The target is a PDZ domain-containing protein from Ixodidae, possibly just one domain of it.

Target sequence: MDGRMRVTVRRTKPVLGIAIEGGNNTSQQLPRIISIHDSGAASEAGGLQTGHVILEVQGVSTRRMSHGHVAKMIADAYYGSPGGVSLLVGQGPARPRRQSVMIVDD

Starting nanobody, numbered sequentially along the chain: QVQLQESGGGLVQAGGSLRLSCAASGITISGDMMAWYRQTPGKQRERIAIILSSGRIKYVDSVKGRFTISRDDAKNTMYLQMNSLIPEDTAVYYCNLLALSGGRLRFFWGRGTQVTVSS

Here is the predicted structure of the unmutated complex.
Amino acid sequence: MDGRMRVTVRRTKPVLGIAIEGGNNTSQQLPRIISIHDSGAASEAGGLQTGHVILEVQGVSTRRMSHGHVAKMIADAYYGSPGGVSLLVGQGPARPRRQSVMIVDD
Amino acid sequence: QVQLQESGGGLVQAGGSLRLSCAASGITISGDMMAWYRQTPGKQRERIAIILSSGRIKYVDSVKGRFTISRDDAKNTMYLQMNSLIPEDTAVYYCNLLALSGGRLRFFWGRGTQVTVSS
Repeated sequence: MDGRMRVTVRRTKPVLGIAIEGGNNTSQQLPRIISIHDSGAASEAGGLQTGHVILEVQGVSTRRMSHGHVAKMIADAYYGSPGGVSLLVGQGPARPRRQSVMIVDD
Repeated sequence: QVQLQESGGGLVQAGGSLRLSCAASGITISGDMMAWYRQTPGKQRERIAIILSSGRIKYVDSVKGRFTISRDDAKNTMYLQMNSLIPEDTAVYYCNLLALSGGRLRFFWGRGTQVTVSS
């Protein structure tokens, strides 16, 4: 789908610095970035934005991933390798407010 | 409250072995990322071993083949087996956990245990 973008966040900082909401087990079925911490590696790398929907982590579709599964897979990729984490992101649909929120790293 | 407590440190001769333990309370650690760090005075903490949430294990080069990280989920405890110790391994060793608490993935740290390797 056009409009999708692949962003790699290399492990250049101790903290990745994103917060996500949603997942297969929530009303926001695809995970979405809700904040990006200014001091984290994600902010430094650029390309990610609040509102992006995460379509793939490390080349694996997020369609069947629960919220916790997505968060752990992102964390494992980032903290497990200097190469960091690769995300395929796209523009998300409008969504209801008051979703469950999980910070990937705090 | 989540607490991590290291134990098993002490004084050991070069070439010797120690086993460190990290007992967790206030949380069940099954399936969570855990790591060992060490710190010498005047330097930043160094991550030396990690168990990823997937179960994959990674080490820094300076400890590969000598140290083994493991976890016993039934005892809610992580271990670091340290063999063939050298004076350069002298440090405070910290356990580290990345786990859900209050709806967030959060880092938790132990208070540390001293390991001193004499020649």

All structures and binding effects here were predicted by computer, and none should be taken as an experimental result.

## Variant 1: Phe107 to Leu

The binder's Phe107, in CDR3, packed against the target's Tyr79. For this binder, swapping it to Leu was predicted to hinder binding severely. No reliable pose emerged. Leu is still hydrophobic, but it may have lacked the broad, flat face needed against a tyrosine ring.

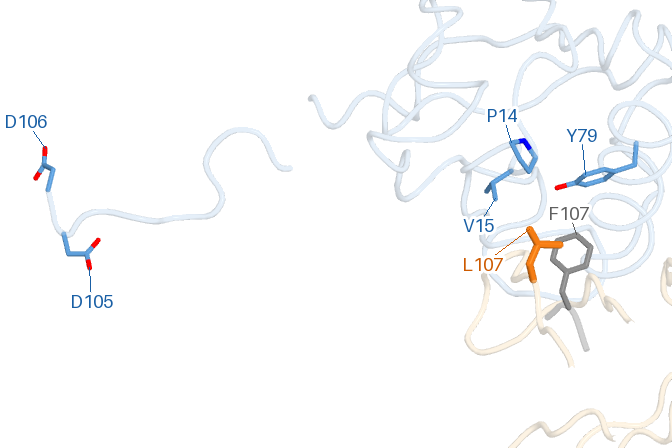
Phe107 to Leu near target Val15 and Tyr79, with the old side chain gray, the new one orange and target residues blue. Throughout, dashed lines are the polar contacts of just the one model drawn; only those that persist from model to model count as bonds in the text.

## Variant 2: Ile50 to Asn, Gly103 to Asp, Phe107 to Met

In the binder's CDR2, Ile50 grazed target Tyr79. In CDR3, Gly103 brushed target Val101 and Met102, while Phe107 rested on Tyr79. The predicted binding outlook for these swaps was negative.

Asn50 hydrogen-bonded to Tyr79's backbone, Met107 packed against target Tyr79 and Asp105, and Asp103 made only glancing contacts. Binder Lys58 lost its packing and hydrogen bond with target Gly80. Those losses may have outweighed the gains, though no single swap could be blamed.

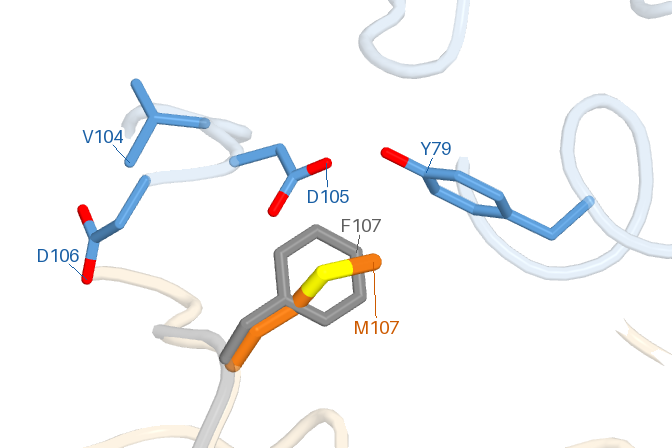
Phe107 to Met near target Tyr79, Val104 and Asp105.

## Variant 3: Met33 to Leu, Leu100 to Trp, Leu105 to Tyr

The binder's Met33, in CDR1, lay against target Ala75 and Tyr79. In CDR3, Leu100 touched target Met102, and Leu105 packed on target Ala71 and Val104 while pairing backbones with target Ile103.

With these swaps present, the binder's hold was expected to loosen sharply. The complex could not be modelled with confidence. Two large rings plus a branched replacement for Met may have been too much reshaping.

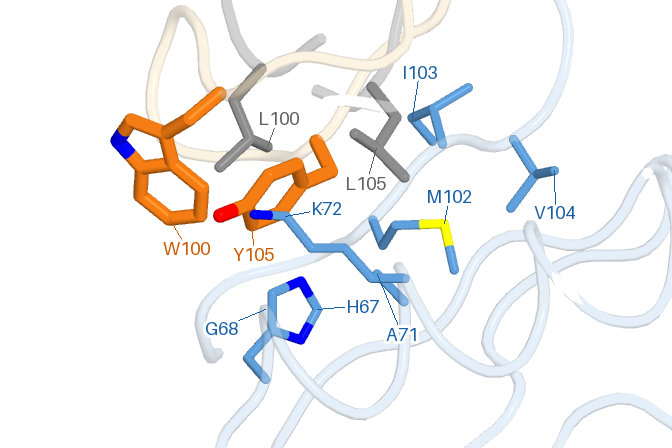
Leu100 to Trp and Leu105 to Tyr near target Ala71, Lys72, Met102 and Val104.

## Variant 4: Gly31 to Gln, Asp32 to Trp, Met33 to Val

All three sat in the binder's CDR1. Gly31's backbone hydrogen-bonded to target Lys72, Asp32 formed a salt bridge with that lysine, and Met33 covered target Ala75 and Tyr79.

The combination was predicted to hurt binding badly, and it gave no dependable pose. Trp cannot form a salt bridge, Val has less reach than Met, and replacing Gly restricts the backbone, so any of them could have contributed.

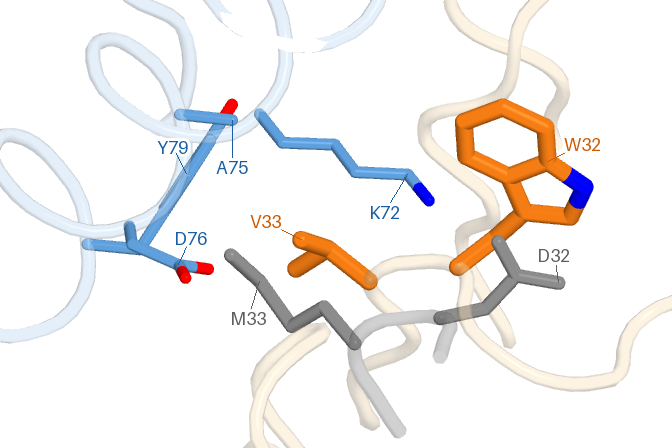
Asp32 to Trp and Met33 to Val near target Lys72, Ala75 and Tyr79.

## Variant 5: Phe107 to Tyr

This swap added a hydroxyl to the binder ring that leaned on target Tyr79. Its computed binding outlook was strongly negative, with no convincing placement of the binder. Since Leu had also fared poorly, the site seemed sensitive to exact shape, and the hydroxyl may have lacked room or a polar partner.

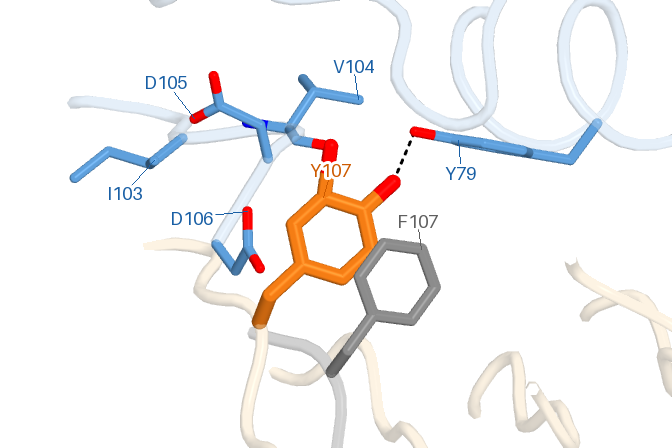
Phe107 to Tyr near target Tyr79, Val104 and Asp105.

## Variant 6: Met33 to Phe

The binder's Met33 packed across target Ala75 and Tyr79. With Phe there, the predicted grip became much looser, and the pose was uncertain. A flexible, unbranched Met can probably follow this helical surface better than a rigid ring, which would also fit the earlier combinations containing Leu33 or Val33.

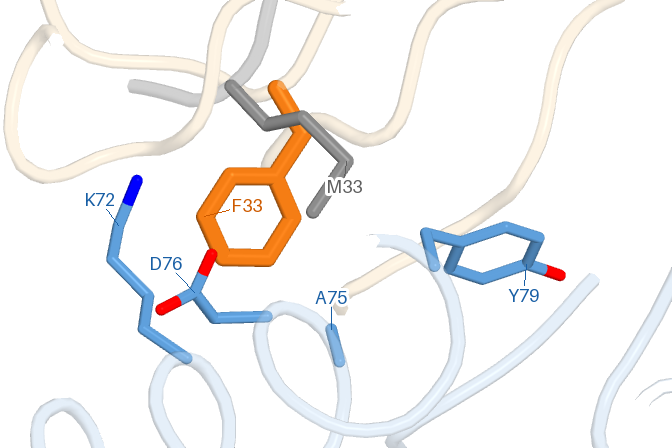
Met33 to Phe near target Ala75, Asp76 and Tyr79.

## Variant 7: Arg104 to Pro

The binder's Arg104, in CDR3, packed against target Ile103. Pro was predicted to hinder binding greatly and left no trustworthy pose. Proline restricts the backbone, so it may have distorted the loop beside binder Leu105 and its backbone hydrogen bond to the target.

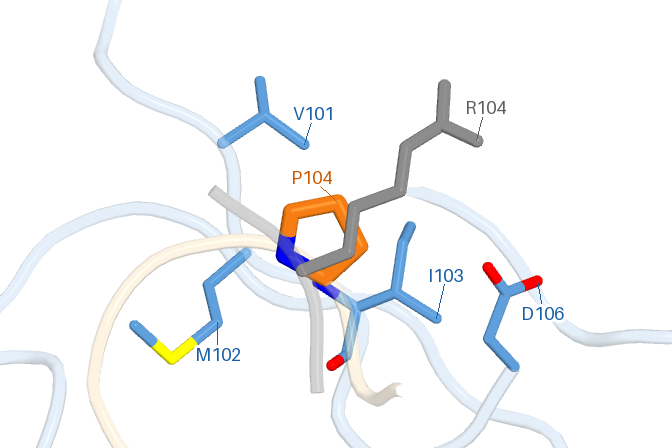
Arg104 to Pro, laid onto the earlier design's pose, near target Met102 and Ile103.

## Variant 8: Ser53 to Gln, Leu105 to Ile, Arg106 to Asn

The binder's Ser53, in CDR2, touched target Lys72 and hydrogen-bonded to target Asp76 through both backbone and side chain. Binder Leu105 contacted target Ala71, Ile103 and Val104, and binder Arg106 formed a salt bridge with target Asp106.

The modelled outlook for binding was far worse, and no clear pose was found. The swaps removed a charge pair and reshaped two other contacts, so the cause could not be isolated.

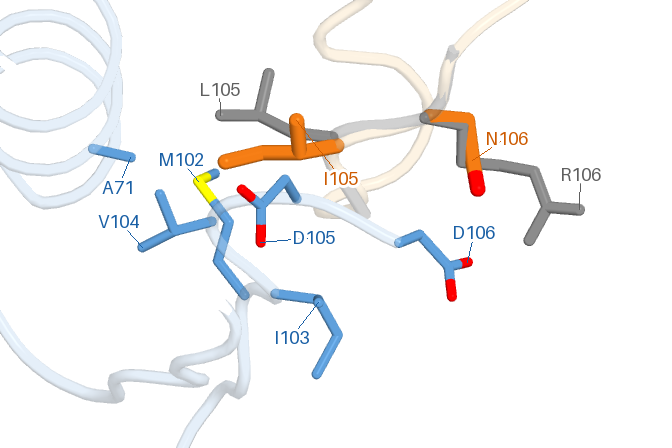
Leu105 to Ile and Arg106 to Asn, laid onto the earlier design's pose, near target Ala71, Val104 and Asp106.

## Variant 9: Gly103 to Met

The binder's Gly103 only skimmed target Val101 and Met102. With Met in its place, the hold on the target was predicted to tighten substantially, making this the best design so far.

Met103 packed against target His67 and hydrogen-bonded to it through its own backbone. A long nonpolar side chain probably gave CDR3 an anchor that Gly could not offer. Variant 2's short, charged Asp103 had only grazed that histidine.

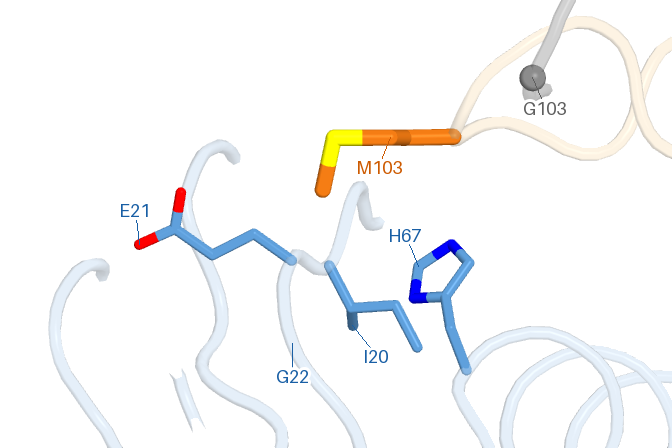
Gly103 to Met, with the old binder laid onto the new pose, near target Ile20, Glu21 and His67.

## Variant 10: Leu52 to Thr

On the design now carrying Met103, the binder's CDR2 residue Leu52 packed against target Asp76 and Gly80. Thr was predicted to weaken binding heavily, and the binder could not be placed reliably. Glycine leaves a helix surface open to close packing, which the shorter, more polar Thr probably covered poorly.

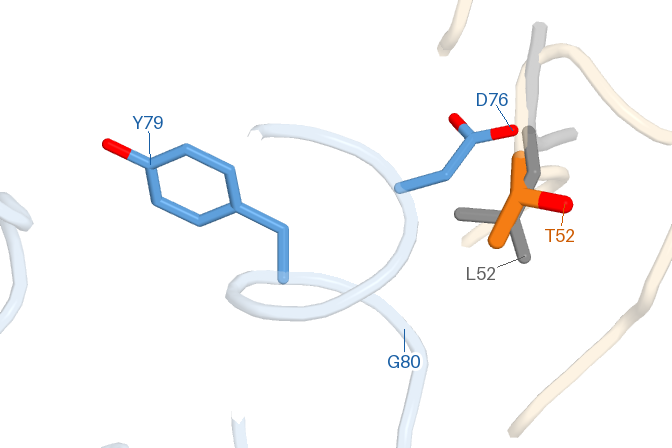
Leu52 to Thr near target Asp76, Tyr79 and Gly80.

## Variant 11: Leu52 to Phe, Leu98 to Val, Leu105 to Ile

These binder leucines rested on target Asp76 and Gly80 (Leu52), Tyr79 (Leu98, in CDR3) and Ala71 (Leu105). The expected binding outlook was very poor, with no credible pose. All three replacements were hydrophobic, so altered size or branching was the likelier problem, although the responsible position remained unknown.

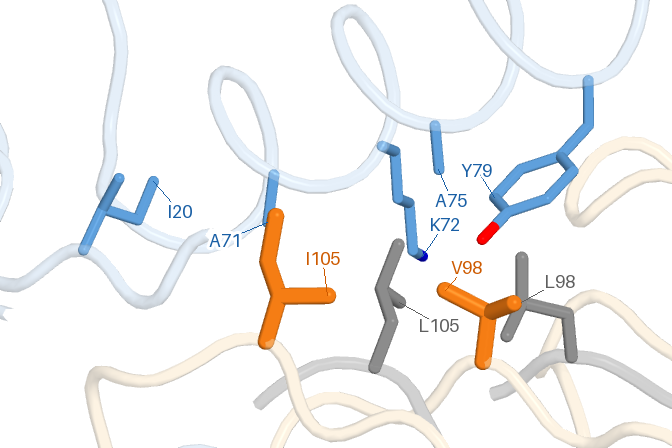
Leu98 to Val and Leu105 to Ile near target Ala71, Ala75 and Tyr79.

## Variant 12: Ser53 to Phe, Lys58 to Arg, Leu100 to Tyr

The binder's Ser53 touched target Lys72 and hydrogen-bonded to target Asp76. Its Lys58 packed on target Gly80 and bonded to that backbone, while its Leu100 by now only brushed target Gly68. Given these swaps, the modelled hold tightened, and this became the best design so far.

Phe53 spread over target Lys72, Ala75 and Asp76, keeping the backbone bond to Asp76, while binder Ser54 gained a side-chain bond to that aspartate. Tyr100 packed against Lys72, and Arg58 kept only the hydrogen bond to Gly80. Binder Gly31 and Asp32 lost their bonds to Lys72, and Met103 lost its bond to target His67. Broader packing along the helix plausibly outweighed those losses, but the credit belonged to the set.

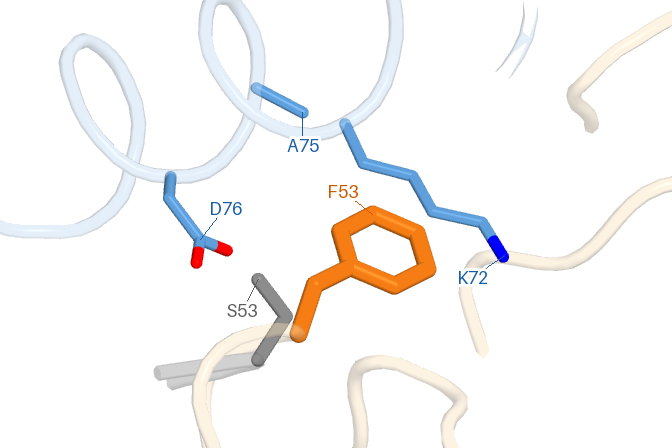
Ser53 to Phe near target Lys72, Ala75 and Asp76.

## Variant 13: Leu52 to Arg

With those three swaps carried forward, binder Leu52 still sat on target Asp76 and Gly80. For this binder, Arg was predicted to hinder binding considerably.

Arg52 kept both contacts and added a salt bridge to Asp76, but binder Met33 lost its packing on target Ala75. The longer, charged side chain may have disturbed the neighboring fit. Taken with Thr, this suggested that Leu's size and nonpolar shape mattered more than an extra polar bond.

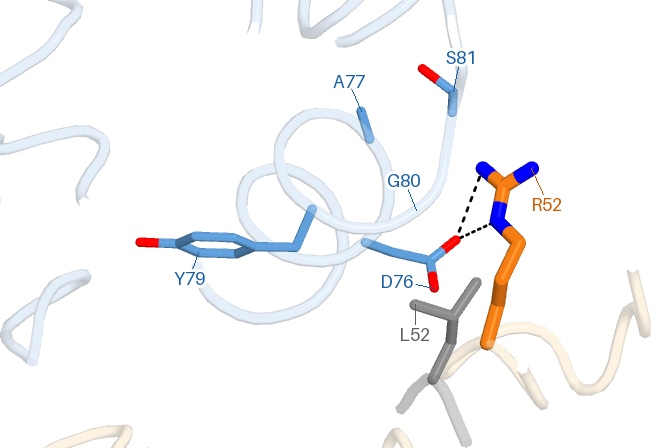
Leu52 to Arg near target Asp76, Tyr79 and Gly80.

## Variant 14: Phe53 to Ile, Ser54 to Gly, Phe107 to Asn

The binder's Phe53 covered target Lys72, Ala75 and Asp76, and Ser54 hydrogen-bonded to Asp76. Binder Phe107 packed against target Val15, Tyr79 and Val104.

The predicted outlook for binding was sharply negative, and the model settled on no reliable pose. Removing two rings and a bonding hydroxyl together probably stripped away too much of the interface.

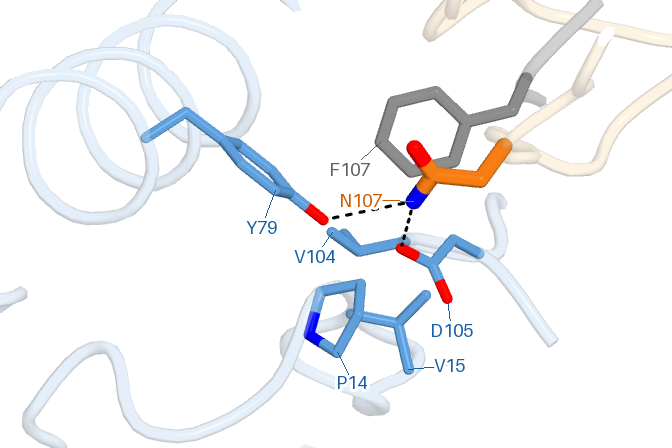
Phe107 to Asn near target Val15, Tyr79 and Val104.

## Variant 15: Arg106 to Tyr

By this stage, the binder's Arg106 had no lasting contact with the target. With Tyr there, the hold was expected to tighten, giving a new best design so far.

Tyr106 made no lasting contact either. However, binder Tyr100 gained packing on target His67 and Gly68, plus a hydrogen bond to Gly68's backbone. The benefit was probably indirect, perhaps through the shape of CDR3, but the contacts did not reveal how.

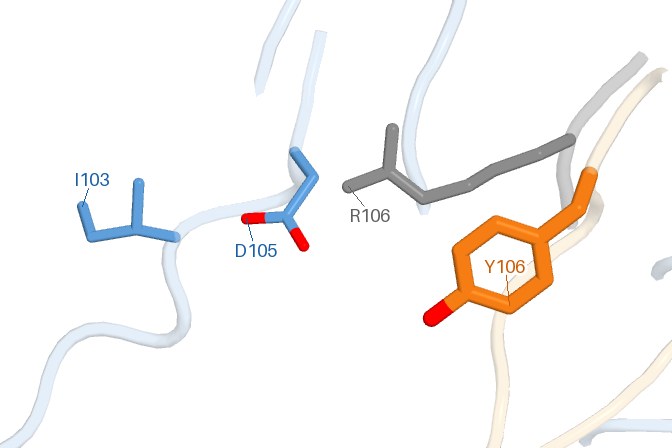
Arg106 to Tyr near target Ile103 and Asp105.

## Variant 16: Phe53 to Gly

In the design with Tyr106, binder Phe53 packed on target Lys72, Ala75 and Asp76, with a backbone bond to Asp76. Gly was predicted to damage binding severely and gave no well-defined pose. It removed the packing surface and probably made CDR2 floppier. This supported a role for the ring, without showing how much it had added over Ser.

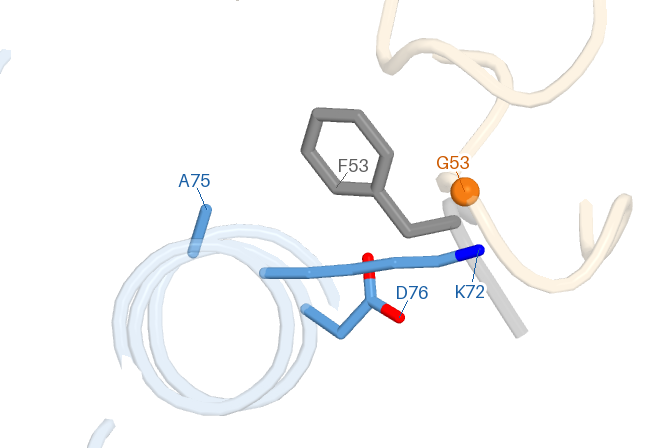
Phe53 to Gly near target Lys72, Ala75 and Asp76.

## Variant 17: Leu98 to Phe, Arg104 to Ile, Phe107 to Thr

The binder's Leu98 and Phe107 both packed on target Tyr79, while its Arg104 just grazed target Val104. The computed binding outlook for the trio was much worse.

Phe98 still reached Tyr79 and Ile104 made only light contacts. Thr107 had no stable target contact, and binder Met103 lost its packing on target Thr26. Losing Phe107 was a plausible cause given the earlier single swaps, though it was not isolated here.

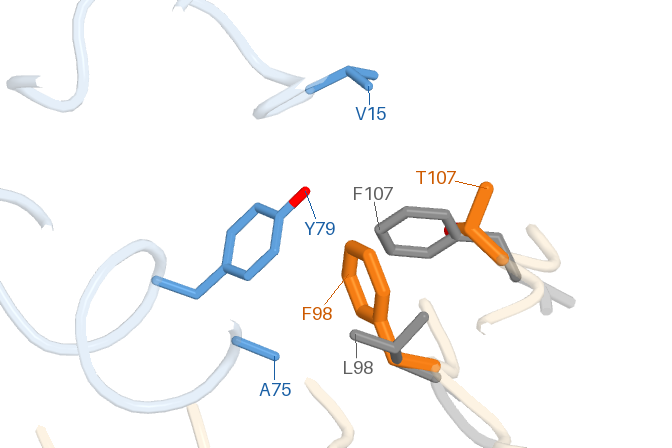
Leu98 to Phe and Phe107 to Thr near target Val15, Ala75 and Tyr79.

## The overall best design

Variant 15 came out best, with a confidently modelled interface and much stronger predicted binding than the start. It carried Ser53 to Phe, Lys58 to Arg, Leu100 to Tyr, Gly103 to Met and Arg106 to Tyr.

Final sequence: QVQLQESGGGLVQAGGSLRLSCAASGITISGDMMAWYRQTPGKQRERIAIILFSGRIRYVDSVKGRFTISRDDAKNTMYLQMNSLIPEDTAVYYCNLLAYSGMRLYFFWGRGTQVTVSS

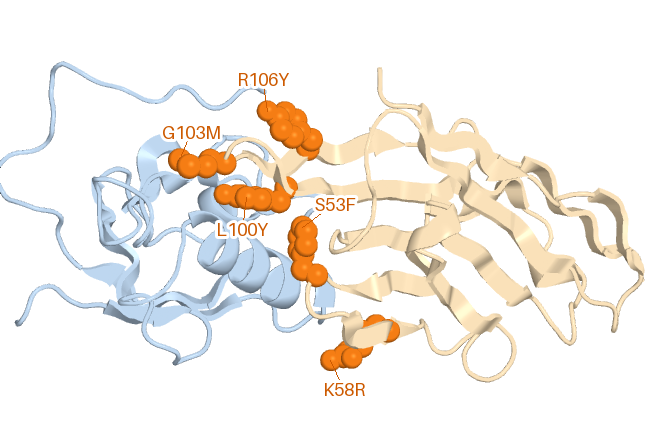
The whole final complex, with the target pale blue, the binder pale orange and side chains differing from the start as orange spheres.

## What this target wants

The predictions favored close, mostly nonpolar packing along the target's helical surface from His67 to Gly80. Target Tyr79 was surrounded by the binder's flexible Met33, aliphatic Leu98 and aromatic Phe107, while framework Arg47 bonded to its backbone. Around target Asp76, the favored binder residues were Leu52 for a snug fit, Phe53 for broad coverage and Ser54 for hydrogen bonding.

At the other end, the predictions favored a long nonpolar Met at binder position 103, against target Thr26 and His67. Binder Tyr100 supplied a ring that packed from His67 to Lys72 and hydrogen-bonded to His67 and Gly68. Tyr at binder position 106 appeared to help indirectly.

They argued against replacing the binder's Phe107 even conservatively, putting a ring at 33, making 52 polar or charged, trimming 53 to Gly, or placing Pro at 104. Salt bridges were a poor guide: the best design had none, and the swap that added one at target Asp76 was predicted to weaken binding greatly.